The starting design was a nanobody modelled against a SnoaL-like domain-containing protein.

Target: MAEHPHAQLVRKGYEAFARGDMETLRGLMTSDCTQHVPGNHPLSGDYKGQDAIIGMYGRLAEETQGTMRAELMSLMVDGRGHVVAMHRFTADRNGKHLDENGCIVFRIVGDKATDLDECVEDIDRANEFWS

Starting nanobody: QVQLVESGGGLVQAGGSLRLSCAASGSSVSDFNMGWYRQAPGKQREVVATSRIGKPPNYADSVKGRFTISRDNDKNTVDLQMNNLKPEDTADYYCRAAKKTDDFGWDEYWGQGTQVTVSS

Co-folded model of the target and the binder:
Amino acid sequence: MAEHPHAQLVRKGYEAFARGDMETLRGLMTSDCTQHVPGNHPLSGDYKGQDAIIGMYGRLAEETQGTMRAELMSLMVDGRGHVVAMHRFTADRNGKHLDENGCIVFRIVGDKATDLDECVEDIDRANEFWS
Amino acid sequence: QVQLVESGGGLVQAGGSLRLSCAASGSSVSDFNMGWYRQAPGKQREVVATSRIGKPPNYADSVKGRFTISRDNDKNTVDLQMNNLKPEDTADYYCRAAKKTDDFGWDEYWGQGTQVTVSS
């Protein structure tokens, strides 16, 4: 009643990500789901399939030594299968601290995500942090 | 269950040196990624130095060249040698231990902190 089903799916994903619940995350994606990570750094690029995406999340956790947090700020829907999730990402890596706004544009088909396109507030800052 | 106790804080004049020590009990420091953090009044806690298992140490830009993190596995300690101290280094200093538990999971432990005051 209050929140659109597509937004509910994305919120569940953010909650699962926050607690490291990989099984729940897999259940929210199609088998061929793709996530794009913006920038020009070792973690940037396209991750095709659930295993590649979950592997990348594990690498994010490893590189940041368990300090990364993605705080969901708001969800916007078009009712046609797009969800824009705005979040704040914080993490420590190699003596540096990242604290920036970002978003993911989700494509939902049925009850699963098929595409995650990430945007960041400052690509140069992201490139420096992840280098 | 790991416990961390920091020591070595105090009052020092600018340009001076201090050595902080983080003593661990319950597990060996060799099993953890270790780090030193600080929090000045009214500011967020910030990373100062990190010592990842099998990697060279890393430092925040504000302390690079002045601070050195080191491990002593025999004493089960992680130290922070702080040289050429500046008033901006005034903060509570905290030791962190972090250990990967699975592909996505991490345990982390914090000490209670030790106060460093650098006077002009």

Residues are numbered sequentially along each chain, without an antibody numbering scheme. All structures and outcomes described here were computed, not measured.

The nanobody's CDR3 lay against a partly helical face of the target. Its Phe104 packed on target Met22, Tyr57 and Gly58, and its Trp106 on Ala61, Glu62, Gln65 and Gly66. Binder Arg96 hydrogen-bonded to the backbone of target Gln65, a loop residue also contacted by binder Asn33 and Arg52. Salt bridges joined binder Arg52 and Lys100 to target Glu62, and binder Glu108 to target Arg69. Binder Val47 rested on target Asp92 and Gly95, and binder Asn58 on target Asn94.

Every substitution was made in the nanobody, and each step was compared with the parent sequence, the best design up to that point.

## Step 1: positions 33 and 50

Asparagine 33 to leucine in CDR1 was paired with threonine 50 to leucine in CDR2. Asn33 had hydrogen-bonded to target Gln65, while Thr50 only grazed Gln65 and Gly95. The variant ranked far worse and could not be placed reliably on the target. Two branched hydrocarbon side chains may have suited this polar spot poorly, though their effects were not separated.

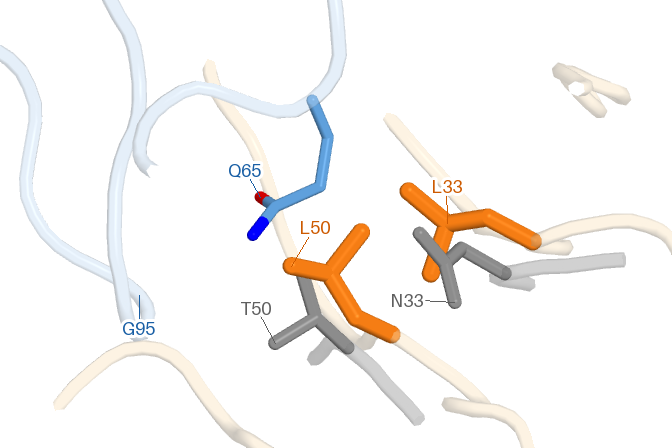
Asparagine 33 to leucine and threonine 50 to leucine near target Gln65 and Gly95, with old side chains gray, new ones orange and target residues blue. Each close-up shows one of several predicted models, with close polar atoms joined by dashes; the text counts only contacts that most of the models share.

## Step 2: position 103

Aspartate 103 to glycine removed a CDR3 side chain that had brushed target Gly58. The modelled interface improved, and this became the parent sequence. Gly103 itself only skimmed target Gly20 and Met22, but neighbouring Phe104 gained a backbone-to-backbone hydrogen bond with Gly20 and packing on Leu25. Binder Asn33 lost its hydrogen bond to Gln65. Glycine's flexibility probably let the loop seat the phenyl ring more fully.

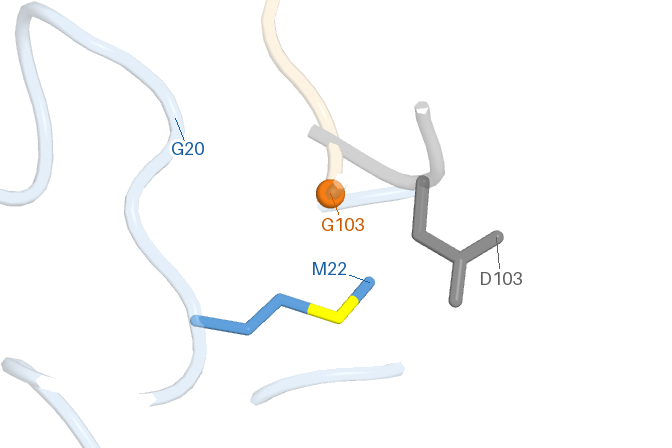
Aspartate 103 to glycine near target Gly20 and Met22, with the old binder laid onto the new pose.

## Step 3: positions 58 and 106

Asparagine 58 to threonine in CDR2 accompanied tryptophan 106 to tyrosine in CDR3. Asn58 had rested on target Asn94, and Trp106 on Ala61, Glu62, Gln65 and Gly66. The pair ranked better, and both were carried forward. Thr58 still met Asn94, Tyr106 kept the old contacts except Glu62, and binder Lys100 lost its salt bridge to Glu62. These contacts did not explain the gain, which could have come from either substitution.

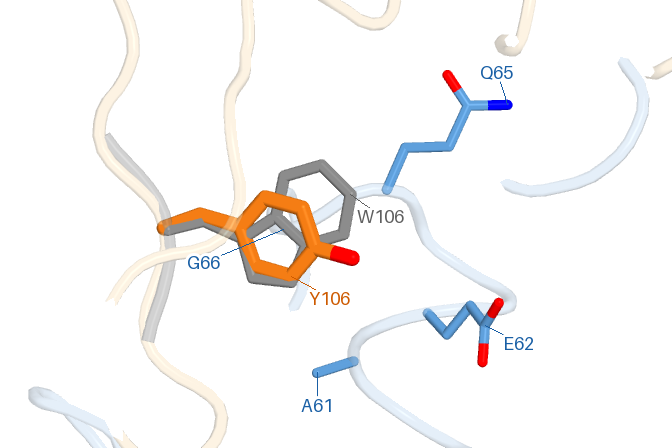
Tryptophan 106 to tyrosine beside target Ala61, Glu62, Gln65 and Gly66.

## Step 4: positions 103 and 106

This step combined glycine 103 to glutamate with tyrosine 106 to phenylalanine. Gly103 had lain lightly against target Gly20 and Met22, and Tyr106 had covered Ala61, Gln65 and Gly66. The modelled interface deteriorated.

Phe106 kept the same partners, and Glu103 grazed target Gly58. Binder Phe104 gained target Ile54 but lost Phe17 and Gly20, including the backbone hydrogen bond. The return of the Asn33 hydrogen bond and Lys100 salt bridge did not compensate. A side chain at 103 may have shifted the loop, although the missing tyrosine hydroxyl could also have mattered.

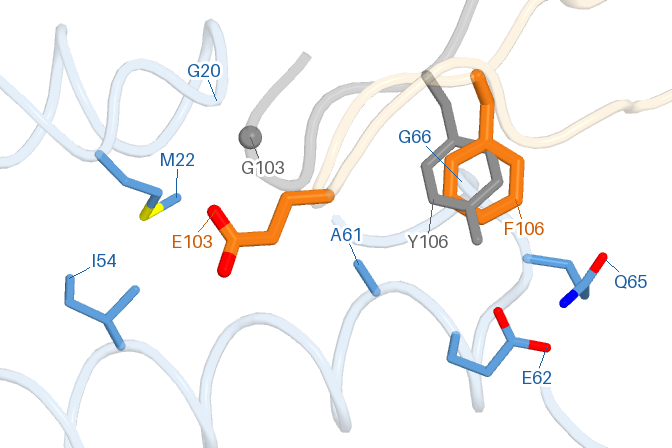
Tyrosine 106 to phenylalanine and glycine 103 to glutamate, with target Gly20, Met22, Ile54, Ala61, Glu62, Gln65 and Gly66.

## Step 5: position 96

Arginine 96 to serine shortened the CDR3 residue that hydrogen-bonded to the backbone of target Gln65. It was predicted to be strongly deleterious, and no dependable binding arrangement emerged. Serine presumably could not span the distance over which arginine delivered its hydrogen-bond donors.

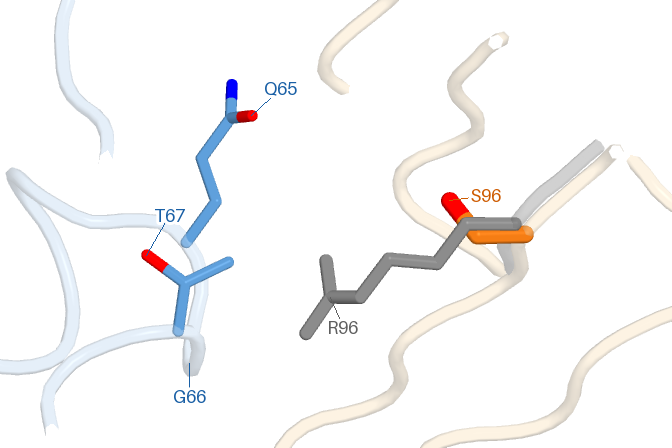
Arginine 96 to serine near target Gln65, Gly66 and Thr67.

## Step 6: position 104

Phenylalanine 104 to tryptophan enlarged a ring that sat among target Phe17, Gly20, Met22, Leu25, Tyr57, Gly58, Ala61 and Met68. The variant ranked worse. Trp104 kept most of that packing, reached Ile54 and hydrogen-bonded to the Phe17 backbone, but gave up Met68 and the backbone bond to Gly20. The larger indole seemed to fit this mostly hydrophobic pocket only by displacing the loop.

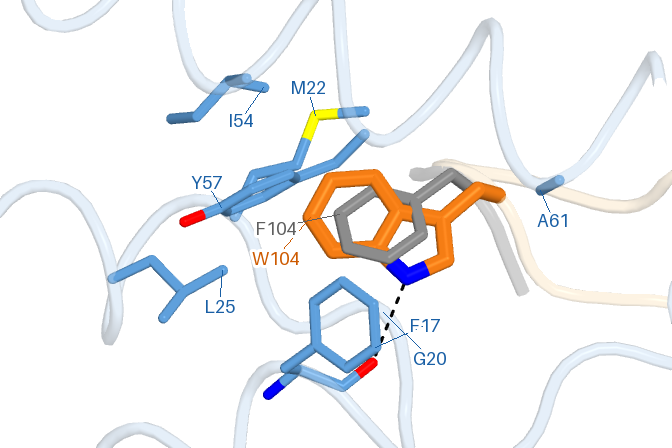
Phenylalanine 104 to tryptophan among target Phe17, Gly20, Met22, Leu25, Ile54, Tyr57 and Ala61.

## Step 7: positions 50 and 104

Threonine 50 to asparagine came with phenylalanine 104 to threonine. Thr50 had been in marginal contact with target Gln65, whereas Phe104 occupied the pocket. The modelled interface deteriorated sharply. Asn50 remained marginal and binder Asn33 gained packing on Gln65, but Thr104 reached only target Met22, Tyr57 and Ala61. An underfilled pocket was the likeliest cause, though neither substitution was tested alone.

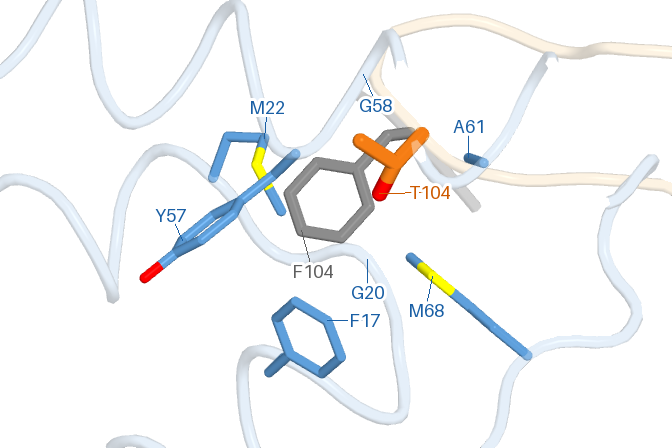
Phenylalanine 104 to threonine among target Phe17, Gly20, Met22, Tyr57, Gly58, Ala61 and Met68.

## Step 8: positions 59 and 96

Tyrosine 59 to histidine in CDR2 was combined with arginine 96 to glycine. Tyr59 had skirted target Asn94 and Gly95, and Arg96 had bonded to the Gln65 backbone. The result ranked far worse, with the nanobody's placement uncertain. Given step 5, losing arginine could have been enough, so little was learned about His59.

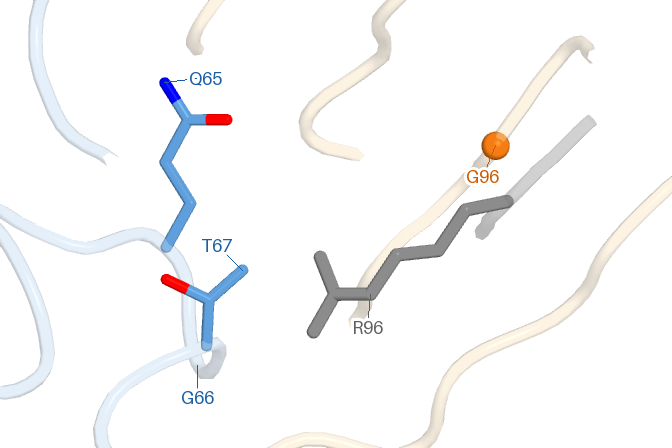
Arginine 96 to glycine near target Gln65, Gly66 and Thr67.

## Step 9: positions 96 and 103

Arginine 96 to threonine and glycine 103 to asparagine altered the residue bonded to target Gln65 and the one bordering Gly20 and Met22. Together they were predicted to destabilize the complex severely, leaving no trustworthy model of it. Threonine probably lacked the necessary reach, and asparagine may also have constrained the loop.

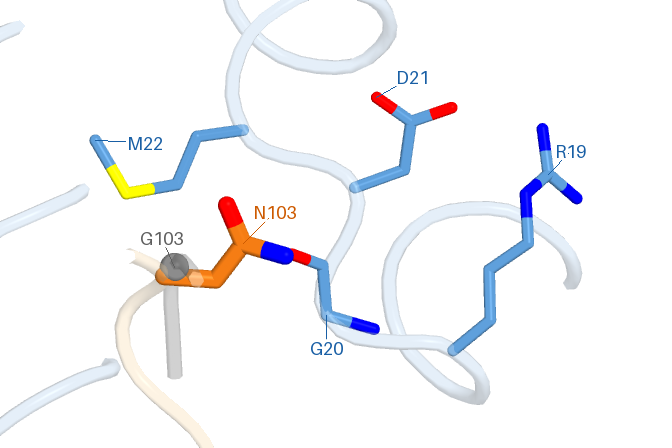
Glycine 103 to asparagine near target Arg19, Gly20, Asp21 and Met22.

## Step 10: positions 104 and 108

Phenylalanine 104 to tryptophan, in the pocket, was joined by glutamate 108 to serine, at the CDR3 salt bridge to target Arg69. This variant ranked far worse. Trp104 made the same contacts as in step 6, while Ser108 had no lasting contact with the target. The steeper decline than with tryptophan alone suggested that the charge pair mattered.

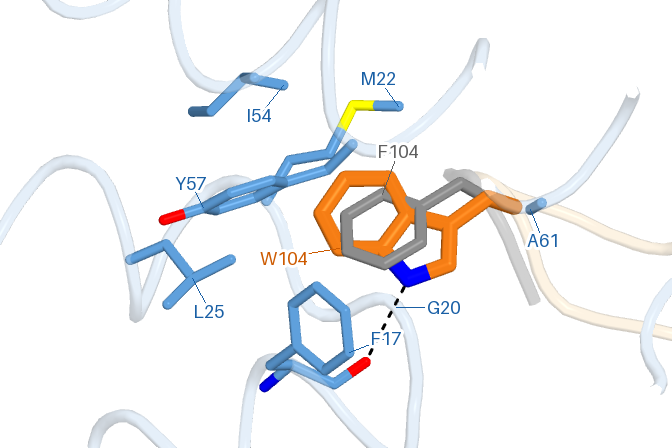
Phenylalanine 104 to tryptophan, with target Phe17, Gly20, Met22, Leu25, Ile54, Tyr57 and Ala61.

## Step 11: position 103

Glycine 103 to tyrosine added a ring where the binder had only brushed target Gly20 and Met22. The modelled interface deteriorated greatly. Tyr103 packed on target Met22, Ile54, Gly55 and Gly58, but binder Phe104 lost Ala61, Met68 and its backbone bond to Gly20. The new packing apparently came at the cost of unseating a more valuable neighbour.

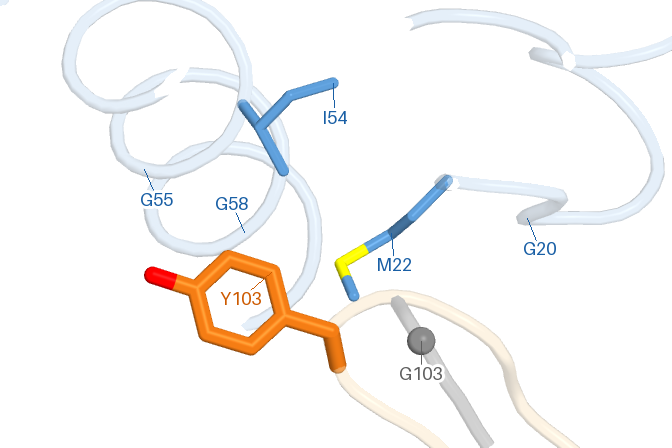
Glycine 103 to tyrosine beside target Gly20, Met22, Ile54, Gly55 and Gly58.

## Step 12: positions 103 and 104

Glycine 103 to tyrosine and phenylalanine 104 to tryptophan were made together, at the rim and centre of the pocket by target Met22. The combination was predicted to be highly deleterious. Tyr103 packed only on Met22, Trp104 sat as in step 6 without the Gly20 hydrogen bond, and binder Asn33 gained packing on Gln65. Neither bulky residue rescued the other, consistent with limited room for this loop.

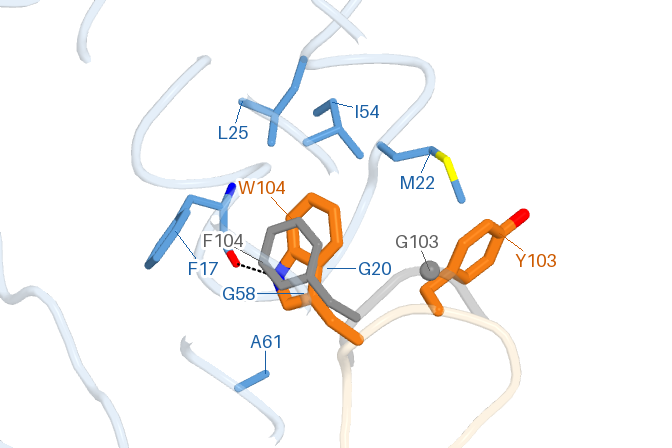
Phenylalanine 104 to tryptophan and glycine 103 to tyrosine among target Phe17, Gly20, Met22, Leu25, Ile54, Gly58 and Ala61.

## Step 13: positions 50 and 106

Threonine 50 to isoleucine was paired with tyrosine 106 to arginine. Thr50 had grazed target Gln65, and Tyr106 had lain over Ala61, Gln65 and Gly66. The pair ranked far worse and yielded no convincing docked structure. A flexible, charged chain may have been a poor replacement for a flat ring, but Ile50 could equally have contributed.

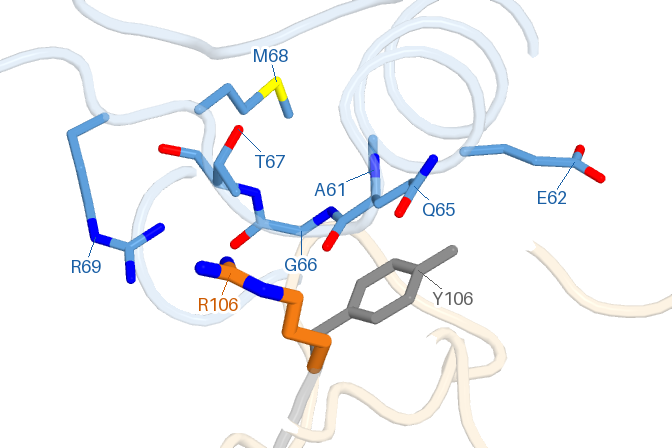
Tyrosine 106 to arginine near target Ala61, Glu62 and Gln65 through Arg69, with the variant laid onto the earlier design's pose.

## Step 14: positions 96 and 103

Arginine 96 to histidine replaced the donor to the target Gln65 backbone, and glycine 103 to aspartate restored the original residue beside the pocket. A large destabilization of the complex was predicted, and its geometry was unresolved. Aspartate had already ranked below glycine, but the starting design still docked with it, which cast suspicion on the shorter, largely uncharged histidine.

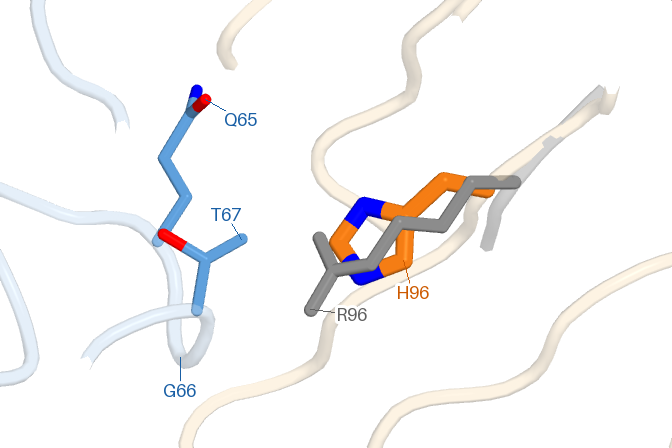
Arginine 96 to histidine near target Gln65, Gly66 and Thr67.

## Step 15: position 58

Threonine 58 to aspartate put a negative charge on the residue touching target Asn94. The substitution was predicted to be neutral, and the parent sequence was retained. Asp58 still packed on Asn94, and binder Lys100 regained its salt bridge to target Glu62. This edge of the interface seemed tolerant of different small polar side chains.

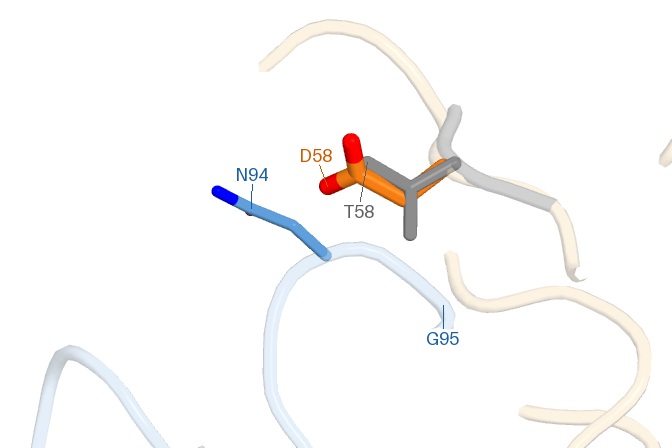
Threonine 58 to aspartate beside target Asn94 and Gly95.

## Step 16: positions 104 and 108

Phenylalanine 104 to tryptophan was combined with glutamate 108 to arginine, changing both the pocket residue and the partner of target Arg69. The variant ranked far worse, with no credible placement on the target. Tryptophan alone had still docked, so repulsion between binder Arg108 and target Arg69 plausibly added to the damage.

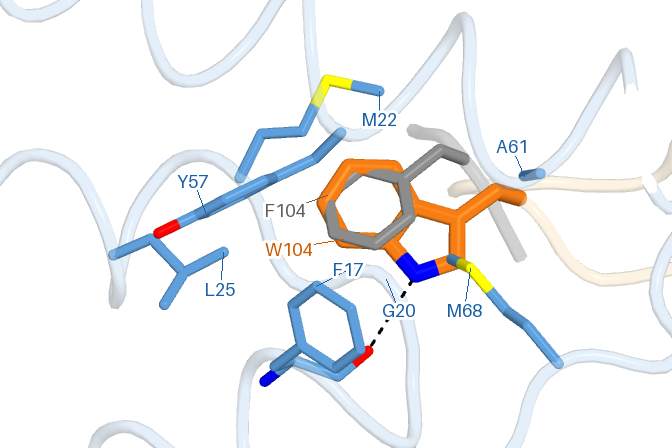
Phenylalanine 104 to tryptophan near target Phe17, Gly20, Met22, Leu25, Tyr57, Ala61 and Met68.

## Step 17: positions 33 and 102

Asparagine 33 to glutamine in CDR1 came with aspartate 102 to arginine in CDR3. In the parent sequence, Asn33 only just reached target Gln65, and Asp102 only just reached Gly20. The pair was predicted to be beneficial, and both were kept. Gln33 packed on Gln65, perhaps helped by its extra methylene, while Arg102 stayed in slight contact with Gly20. The charge reversal might also have helped, so neither could be credited alone.

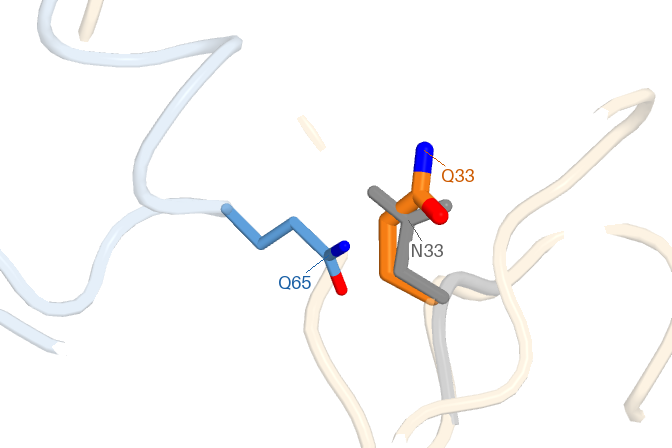
Asparagine 33 to glutamine beside target Gln65.

## The final design and what the target wants

Step 17 gave the best design overall, which ranked far better than the start and had a confidently predicted interface. It carried Gln33, Thr58, Arg102, Gly103 and Tyr106.

Final nanobody: QVQLVESGGGLVQAGGSLRLSCAASGSSVSDFQMGWYRQAPGKQREVVATSRIGKPPTYADSVKGRFTISRDNDKNTVDLQMNNLKPEDTADYYCRAAKKTRGFGYDEYWGQGTQVTVSS

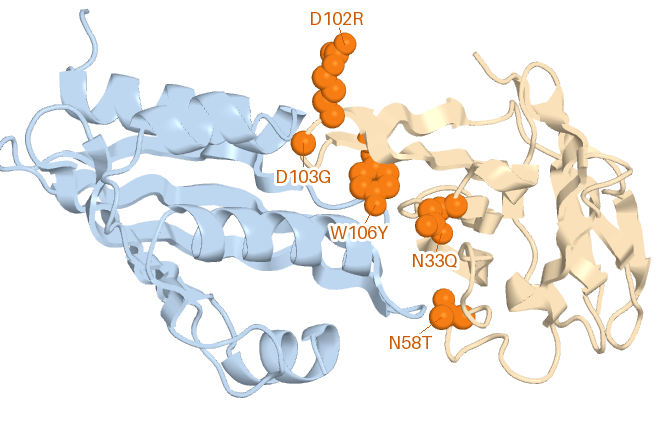
The whole final complex, with the target pale blue, the binder pale orange and side chains that differ from the start shown as orange spheres.

The predictions favored phenylalanine at binder position 104, filling the pocket lined by target Phe17, Met22, Leu25, Tyr57, Ala61 and Met68. They favored glycine beside it, apparently to let the backbone bond to target Gly20. Binder position 96 called for arginine, which in the final model hydrogen-bonded to the backbone of target Gln65 and Gly66. Position 108 appeared to need an acid facing target Arg69.

Less firmly, the models favored a flat aromatic at binder 106 over target Ala61, Gln65 and Gly66, glutamine at 33 against Gln65, and a small polar residue at 58 against Asn94. Salt bridges to target Glu62 seemed dispensable, as the final design had none.

The predictions argued against shortening binder Arg96, enlarging or shrinking Phe104, adding a side chain at 103, and removing or reversing the charge at 108. Extra contacts did not pay when they disturbed the seating of Phe104.